The target was a YciI family protein from Rhizobium sp. WL3.

Target sequence: MQYLLLIYENEEIFGGPDKMGPIMADLGPRHFAFSHELGEKMHAGAGLKGTEAATTVRTTAGKQTIHDGPFAETREQLGGFYLVEAEDLDAAIAIARKVPLGKDGAIEVRPLLPMPPGLATKR

Starting binder sequence: SDIVDGLTEEEFEAIIQIFAFYGLEDYIAPARDRESLKALVDRWSDDQKEALREAVASIREILRRSQ

All structures and outcomes were computed rather than measured, with each sequence change judged from the predicted interface.

The first mutant carried the binder replacements I18Y/A20D and was predicted to bind far more weakly than the parent sequence, at this stage the starting design. Binder I18, on helix 2, had rested against target G28, P29 and F32, while binder A20 had no consistent partner. The mutant could not be placed reliably on the target. Tyrosine may have been too bulky for that close approach, although the new charge could also have contributed. Neither replacement was kept.

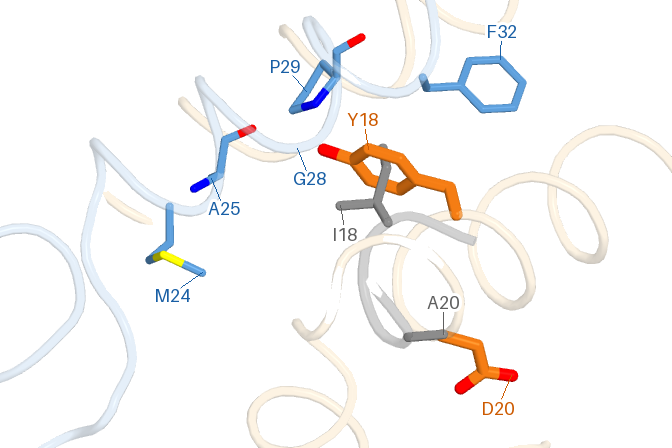
I18Y/A20D near target G28, P29 and F32, with old side chains in gray, new ones in orange and target residues in blue. In every panel, a dashed line is a polar contact in that particular model; some don't hold up in repeat predictions, and the text doesn't count them.

Mutant A14L/F21Y/A51I/A55L gave a large predicted loss. In the parent sequence, binder A14 touched target F32, and binder F21 lay among target H31, G45, A46, G47 and Y82. On helix 4, binder A51 and A55 met target G21 and M24, respectively. Every replacement enlarged a side chain already in contact, so crowding was plausible, but the mutant's position was too uncertain to locate a clash.

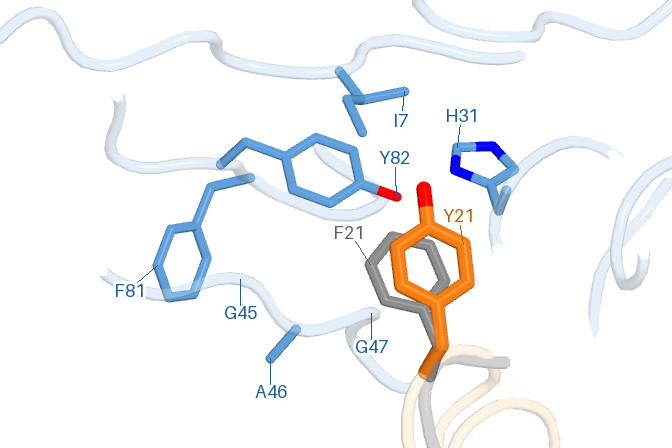
F21Y laid onto the earlier design's pose, among target H31, G45, A46, G47 and Y82.

A14D/S66L underperformed in silico by a wide margin, with no dependable binding geometry. A14D put a carboxylate where the binder had faced the nonpolar ring of target F32, and burying a charge without a partner is generally costly. S66L removed the hydroxyl from a residue that had hydrogen bonded to target H36. Either could have accounted for the loss.

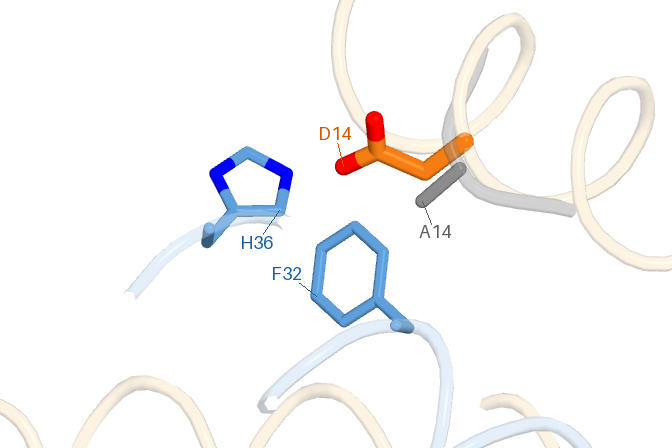
A14D beside target F32 and H36.

Mutant Q17L/F21L/Q48R/L63Y was predicted to bind more weakly. Binder Q17 had only grazed target F32, while binder Q48 had leaned on target M20 and binder L63 on target F32. F21L removed the ring that had lain against target H31, Y82 and the G45 to G47 strand. That made it a reasonable suspect, but the new complex was poorly defined and the replacements could not be separated.

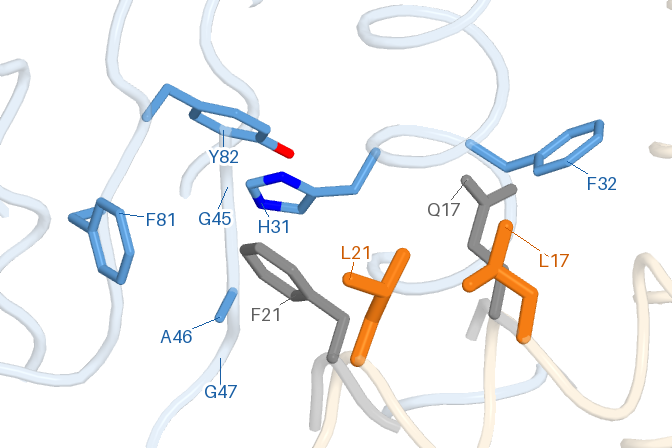
Q17L/F21L with target H31, F32, G47 and Y82.

The single replacement D26K produced a predicted loss. Binder D26 sat in a loop at the edge of the interface, just within reach of target K49. Exchanging a negative charge for a positive one may have turned a mild attraction into repulsion, though no trustworthy arrangement of the mutant emerged to confirm this. The starting design remained the parent sequence.

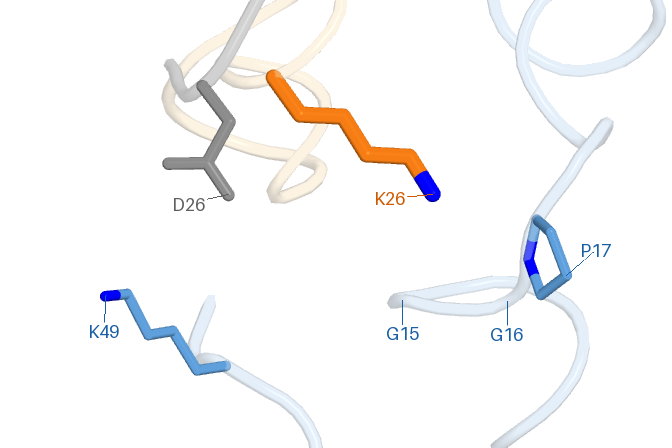
D26K near target G16, P17 and K49.

Y22F/I62T gave a large predicted gain and became the parent sequence. Binder Y22, on helix 2, had hydrogen bonded to target H31 and the backbone of target L27. F22 gave up those bonds but kept the ring against target I23, L27, G28 and H31. On helix 4, binder T62 retained target F32 and A33 and exchanged target P29 for H36, while binder L24 newly reached target K19. The tyrosine hydroxyl may have cost more to bury than its bonds repaid, or the smaller, more polar threonine may have suited the histidine beside it. Neither replacement was tested alone.

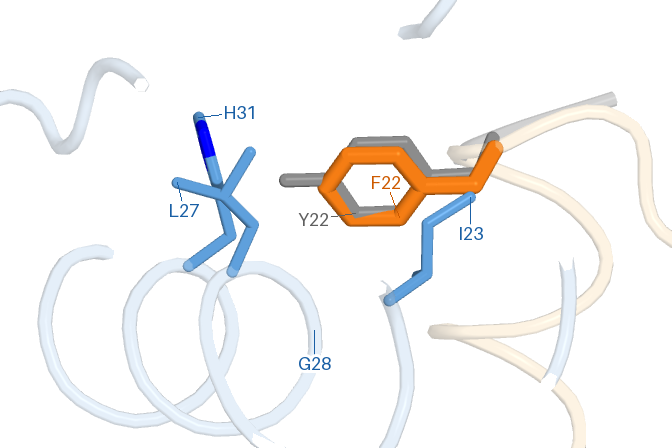
Y22F among target I23, L27, G28 and H31.

Mutant W44I outperformed the new parent sequence in silico and was carried forward. This binder loop position touched target M20 both before and after. Elsewhere, binder L52 came into contact with the same methionine, and binder Q17 formed a hydrogen bond with target S35. A compact aliphatic side chain may have let the binder settle more closely than the broad indole had, while still giving the methionine a nonpolar neighbour.

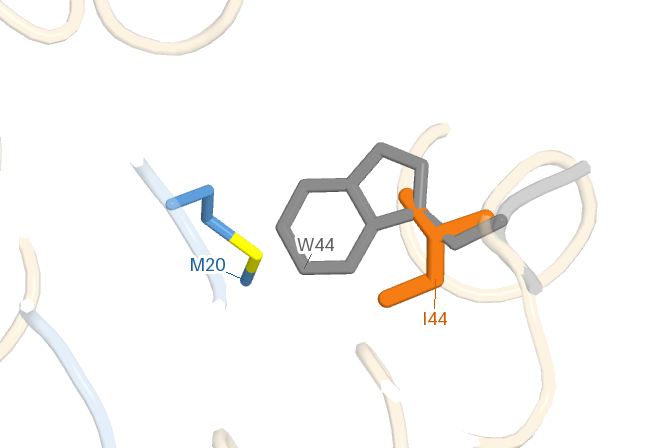
W44I beside target M20.

I18V/Q48K/S58K/T62I underperformed in silico. Shortening binder I18 to valine preserved contact with target M24 and G28 but gave up target P29 and F32. Binder K48 lay against target M20 and lacked the glutamine's hydrogen bond to target D18. Binder K58 added a hydrogen bond to the backbone of target A25, and binder I62 had the same partners as threonine. Binder L52 also parted from target M20. The lost contacts may have outweighed the new ones, and the mutant was dropped.

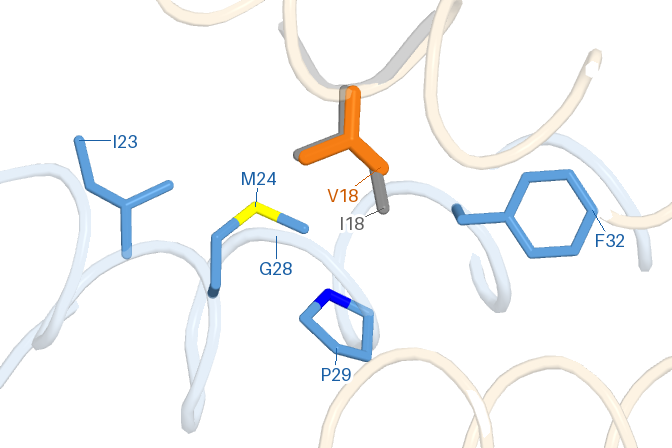
I18V with target M24, G28, P29 and F32.

Mutant A14S/F19I/L52V/L63Q was predicted to bind much more weakly, and its placement was uncertain. Binder A14 and L63 had both bordered target F32, and both became polar. Binder F19 and L52 had both touched target M20, and both became smaller. The replacements probably eroded the hydrophobic cover at each patch, though their individual shares were unknown.

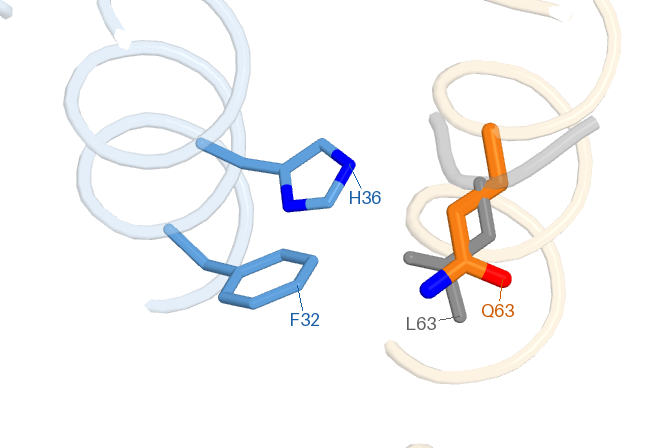
L63Q laid onto the earlier design's pose, near target F32 and H36.

A14M/Q17L brought a large predicted loss. Binder M14 still met target F32, but binder L17 could not make the glutamine's hydrogen bond to target S35 and found no lasting partner. Binder L52 separated from target M20, and binder L63 from target H36, although binder S66 came to rest on that histidine. The long methionine may have propped the surfaces apart, with the missing hydrogen bond a possible further cost.

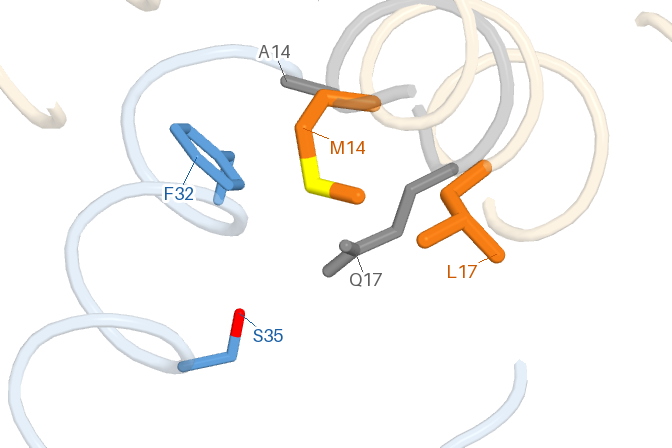
A14M/Q17L beside target F32 and S35.

Mutant E25R/Y27I/I44L/E54Q strongly underperformed in silico. Binder position 25 stayed clear of the target, position 44 stayed on target M20, and position 54 still only brushed target A25. Binder I27 met target P17, whereas tyrosine had skimmed target D18 and M20. Binder Q48 lost its hydrogen bond and packing with target D18, and binder L24 left target K19. The binder loops may have shifted, but these modest changes did not fully explain so large a loss.

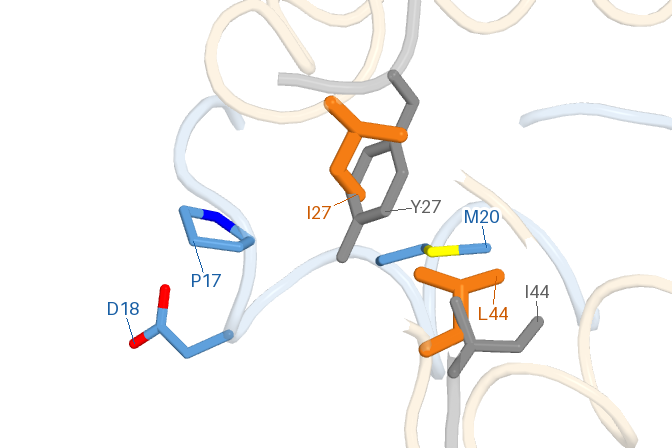
Y27I/I44L near target P17, D18 and M20.

With F21N alone, the binder was predicted to bind far more weakly. Binder N21 kept the backbone hydrogen bond to target G47 but lost all of the ring's packing against target H31, G45, A46, G47 and Y82. The bond from binder Q17 to target S35 also disappeared. The value of this position therefore seemed to lie in its large nonpolar side chain. Glycines leave a strand's backbone open for a flat ring to cover, and a small amide is a poor substitute.

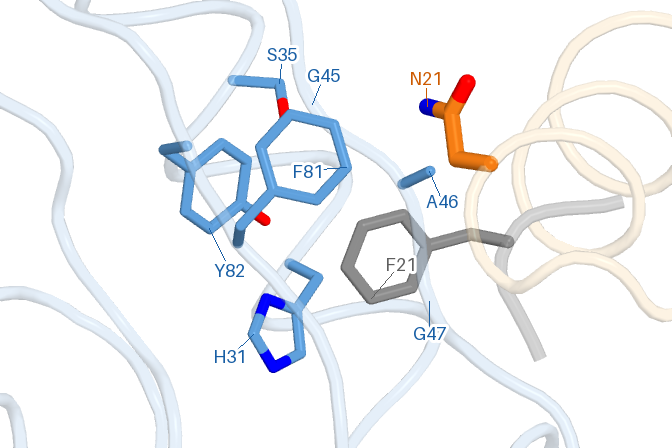
F21N among target H31, G45, A46, G47 and Y82.

Mutant F12L/A51N/A55M/S58G was predicted to bind more tightly and became the parent sequence. On helix 4, binder N51 kept target G21 and added M24, while binder M55 spanned target M24 and P29. Binder G58 had only a glancing contact with that proline, and position 12 remained off the interface. Target M24 traded binder I18 and F19 for I28 and L52, and binder I28 also reached target M20. The flexible M55, perhaps given room by G58, may have helped repack this nonpolar patch, but the gain could be assigned only to the set.

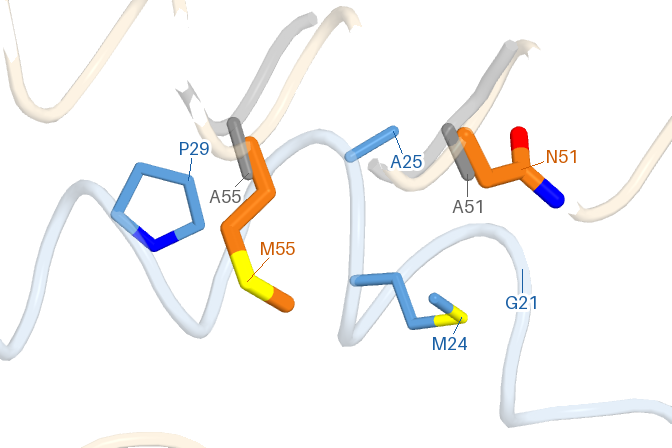
A51N/A55M with target G21, M24, A25 and P29.

E54Y left predicted binding essentially unchanged and was not adopted. Glutamate and tyrosine at this helix 4 position both rested against target A25. An alanine offers little surface and no charge, which may be why neither adding a ring nor removing the carboxylate made a clear difference.

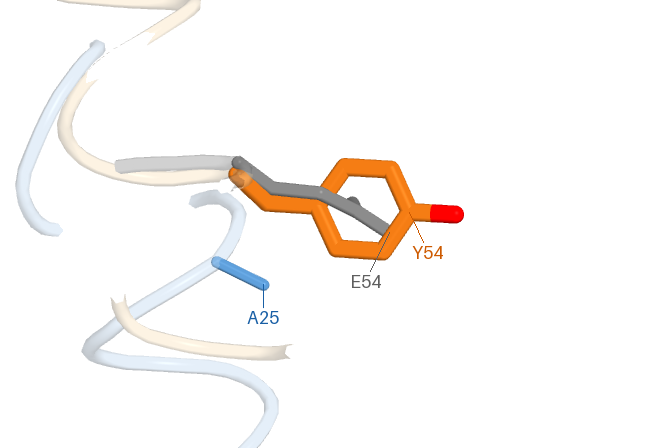
E54Y beside target A25.

Mutant Q48F showed a large predicted loss. Binder Q48 had been only marginally in touch with target M24, whereas the phenylalanine engaged target P17, G21 and M24. Binder I18, F19 and L24 also gathered onto target M24. However, binder I18 lost target F32, binder F22 lost target I23, and binder I28 lost target M20. The ring seemed to win local contacts by disturbing more useful ones across the interface.

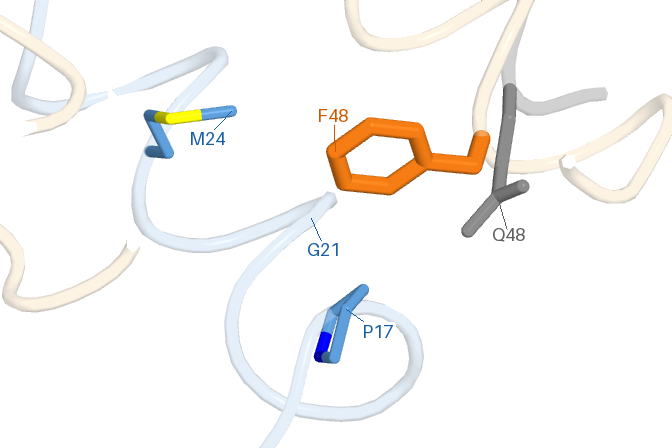
Q48F near target P17, G21 and M24.

A14L, on its own, underperformed heavily in silico and yielded no well-defined complex. The binder's alanine methyl had sat directly against target F32. Since leucine is also nonpolar, its size was the likely problem. This fitted the earlier losses of mutants carrying leucine or methionine here, and suggested that helix 2 passed too close to the target ring to admit a long side chain.

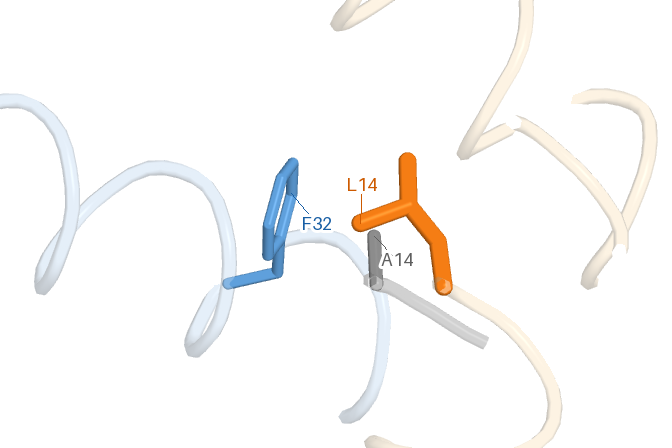
A14L beside target F32.

Mutant E54R/I59V/T62I/L63I was predicted to bind much more weakly. Binder R54 stayed on target A25 and binder V59 on target F32. Binder I62 added target P29, but binder I63 no longer reached target H36. The salt bridge from binder R65 to target E37 broke and binder I28 left target M20, while a salt bridge formed between binder D26 and target K49. Reshaping the end of helix 4 may have spoiled its fit, though no single replacement could be blamed.

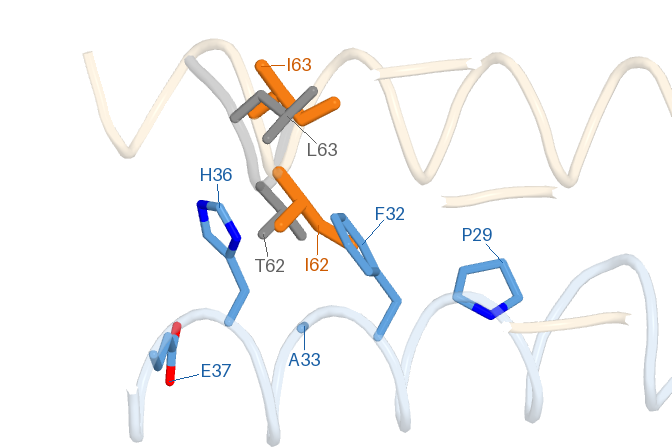
T62I/L63I with target P29, F32, A33, H36 and E37.

I59P caused a large predicted loss, leaving the binder's position unresolved. Binder I59 had pressed against target F32 from within helix 4. Proline lacks the amide hydrogen needed for helical hydrogen bonding, so it probably distorted the helix as well as shrinking the nonpolar contact.

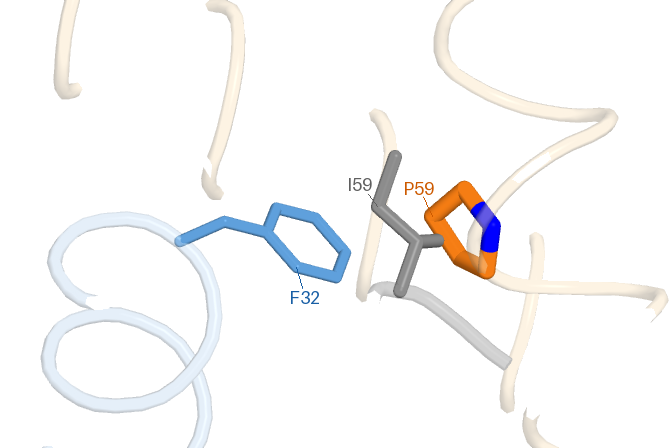
I59P beside target F32.

Mutant E10K/A14N/F21I/Y27W greatly underperformed in silico and could not be docked with any certainty. Binder E10 had lain at the fringe of target H36, and binder Y27 against target M20. A14N put a larger, polar group next to target F32, and F21I removed the ring from target H31, A46, G47 and Y82. The earlier single replacements at binder positions 14 and 21 made these the likeliest causes.

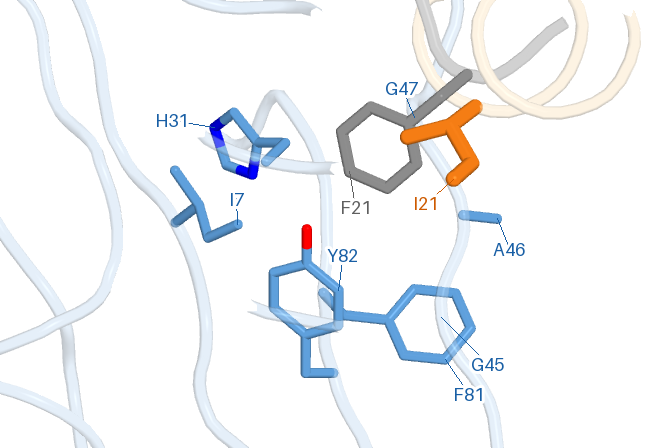
F21I among target H31, A46, G47 and Y82.

The best design overall carried F12L/Y22F/W44I/A51N/A55M/S58G/I62T. It had a confidently modelled interface and was predicted to bind far more tightly than the starting design.

Final binder sequence: SDIVDGLTEEELEAIIQIFAFFGLEDYIAPARDRESLKALVDRISDDQKENLREMVAGIRETLRRSQ

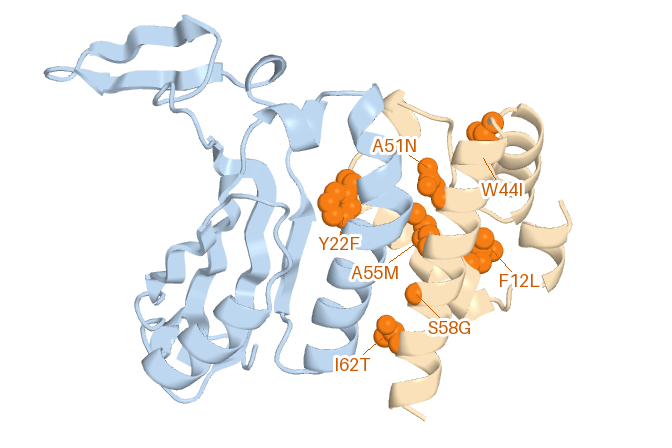
The final complex, with the target in pale blue, the binder in pale orange and side chains that differ from the start as orange spheres.

Against this target, the predictions favored a closely fitted, mostly nonpolar face built on binder helices 2 and 4. Helix 2 did best with a small A14 against target F32, an aliphatic I18 over target G28, P29 and F32, and an aromatic F21 against target H31, Y82 and the strand at A46 and G47. Single replacements gave the clearest support for A14 and F21. Binder F22 covered target I23, L27, G28 and H31 without needing a hydroxyl.

On helix 4, the favored design surrounded target F32 with binder I59, T62 and L63, and edged that patch with polar links from binder R65 to target E37 and from binder S66 to target H36. Binder N51, L52 and M55, with loop residue I28, covered target M24, an arrangement supported only as a group. Near target M20, isoleucine was preferred to tryptophan at binder position 44, while position 54 accepted either glutamate or tyrosine.

The predictions disfavored bulk at binder position 14, and probably polarity there too, along with loss of the ring at 21, lysine at 26 near target K49, phenylalanine at 48 and proline at 59. Added contacts brought no predicted gain in mutants that also loosened the packing around target F32 or H36.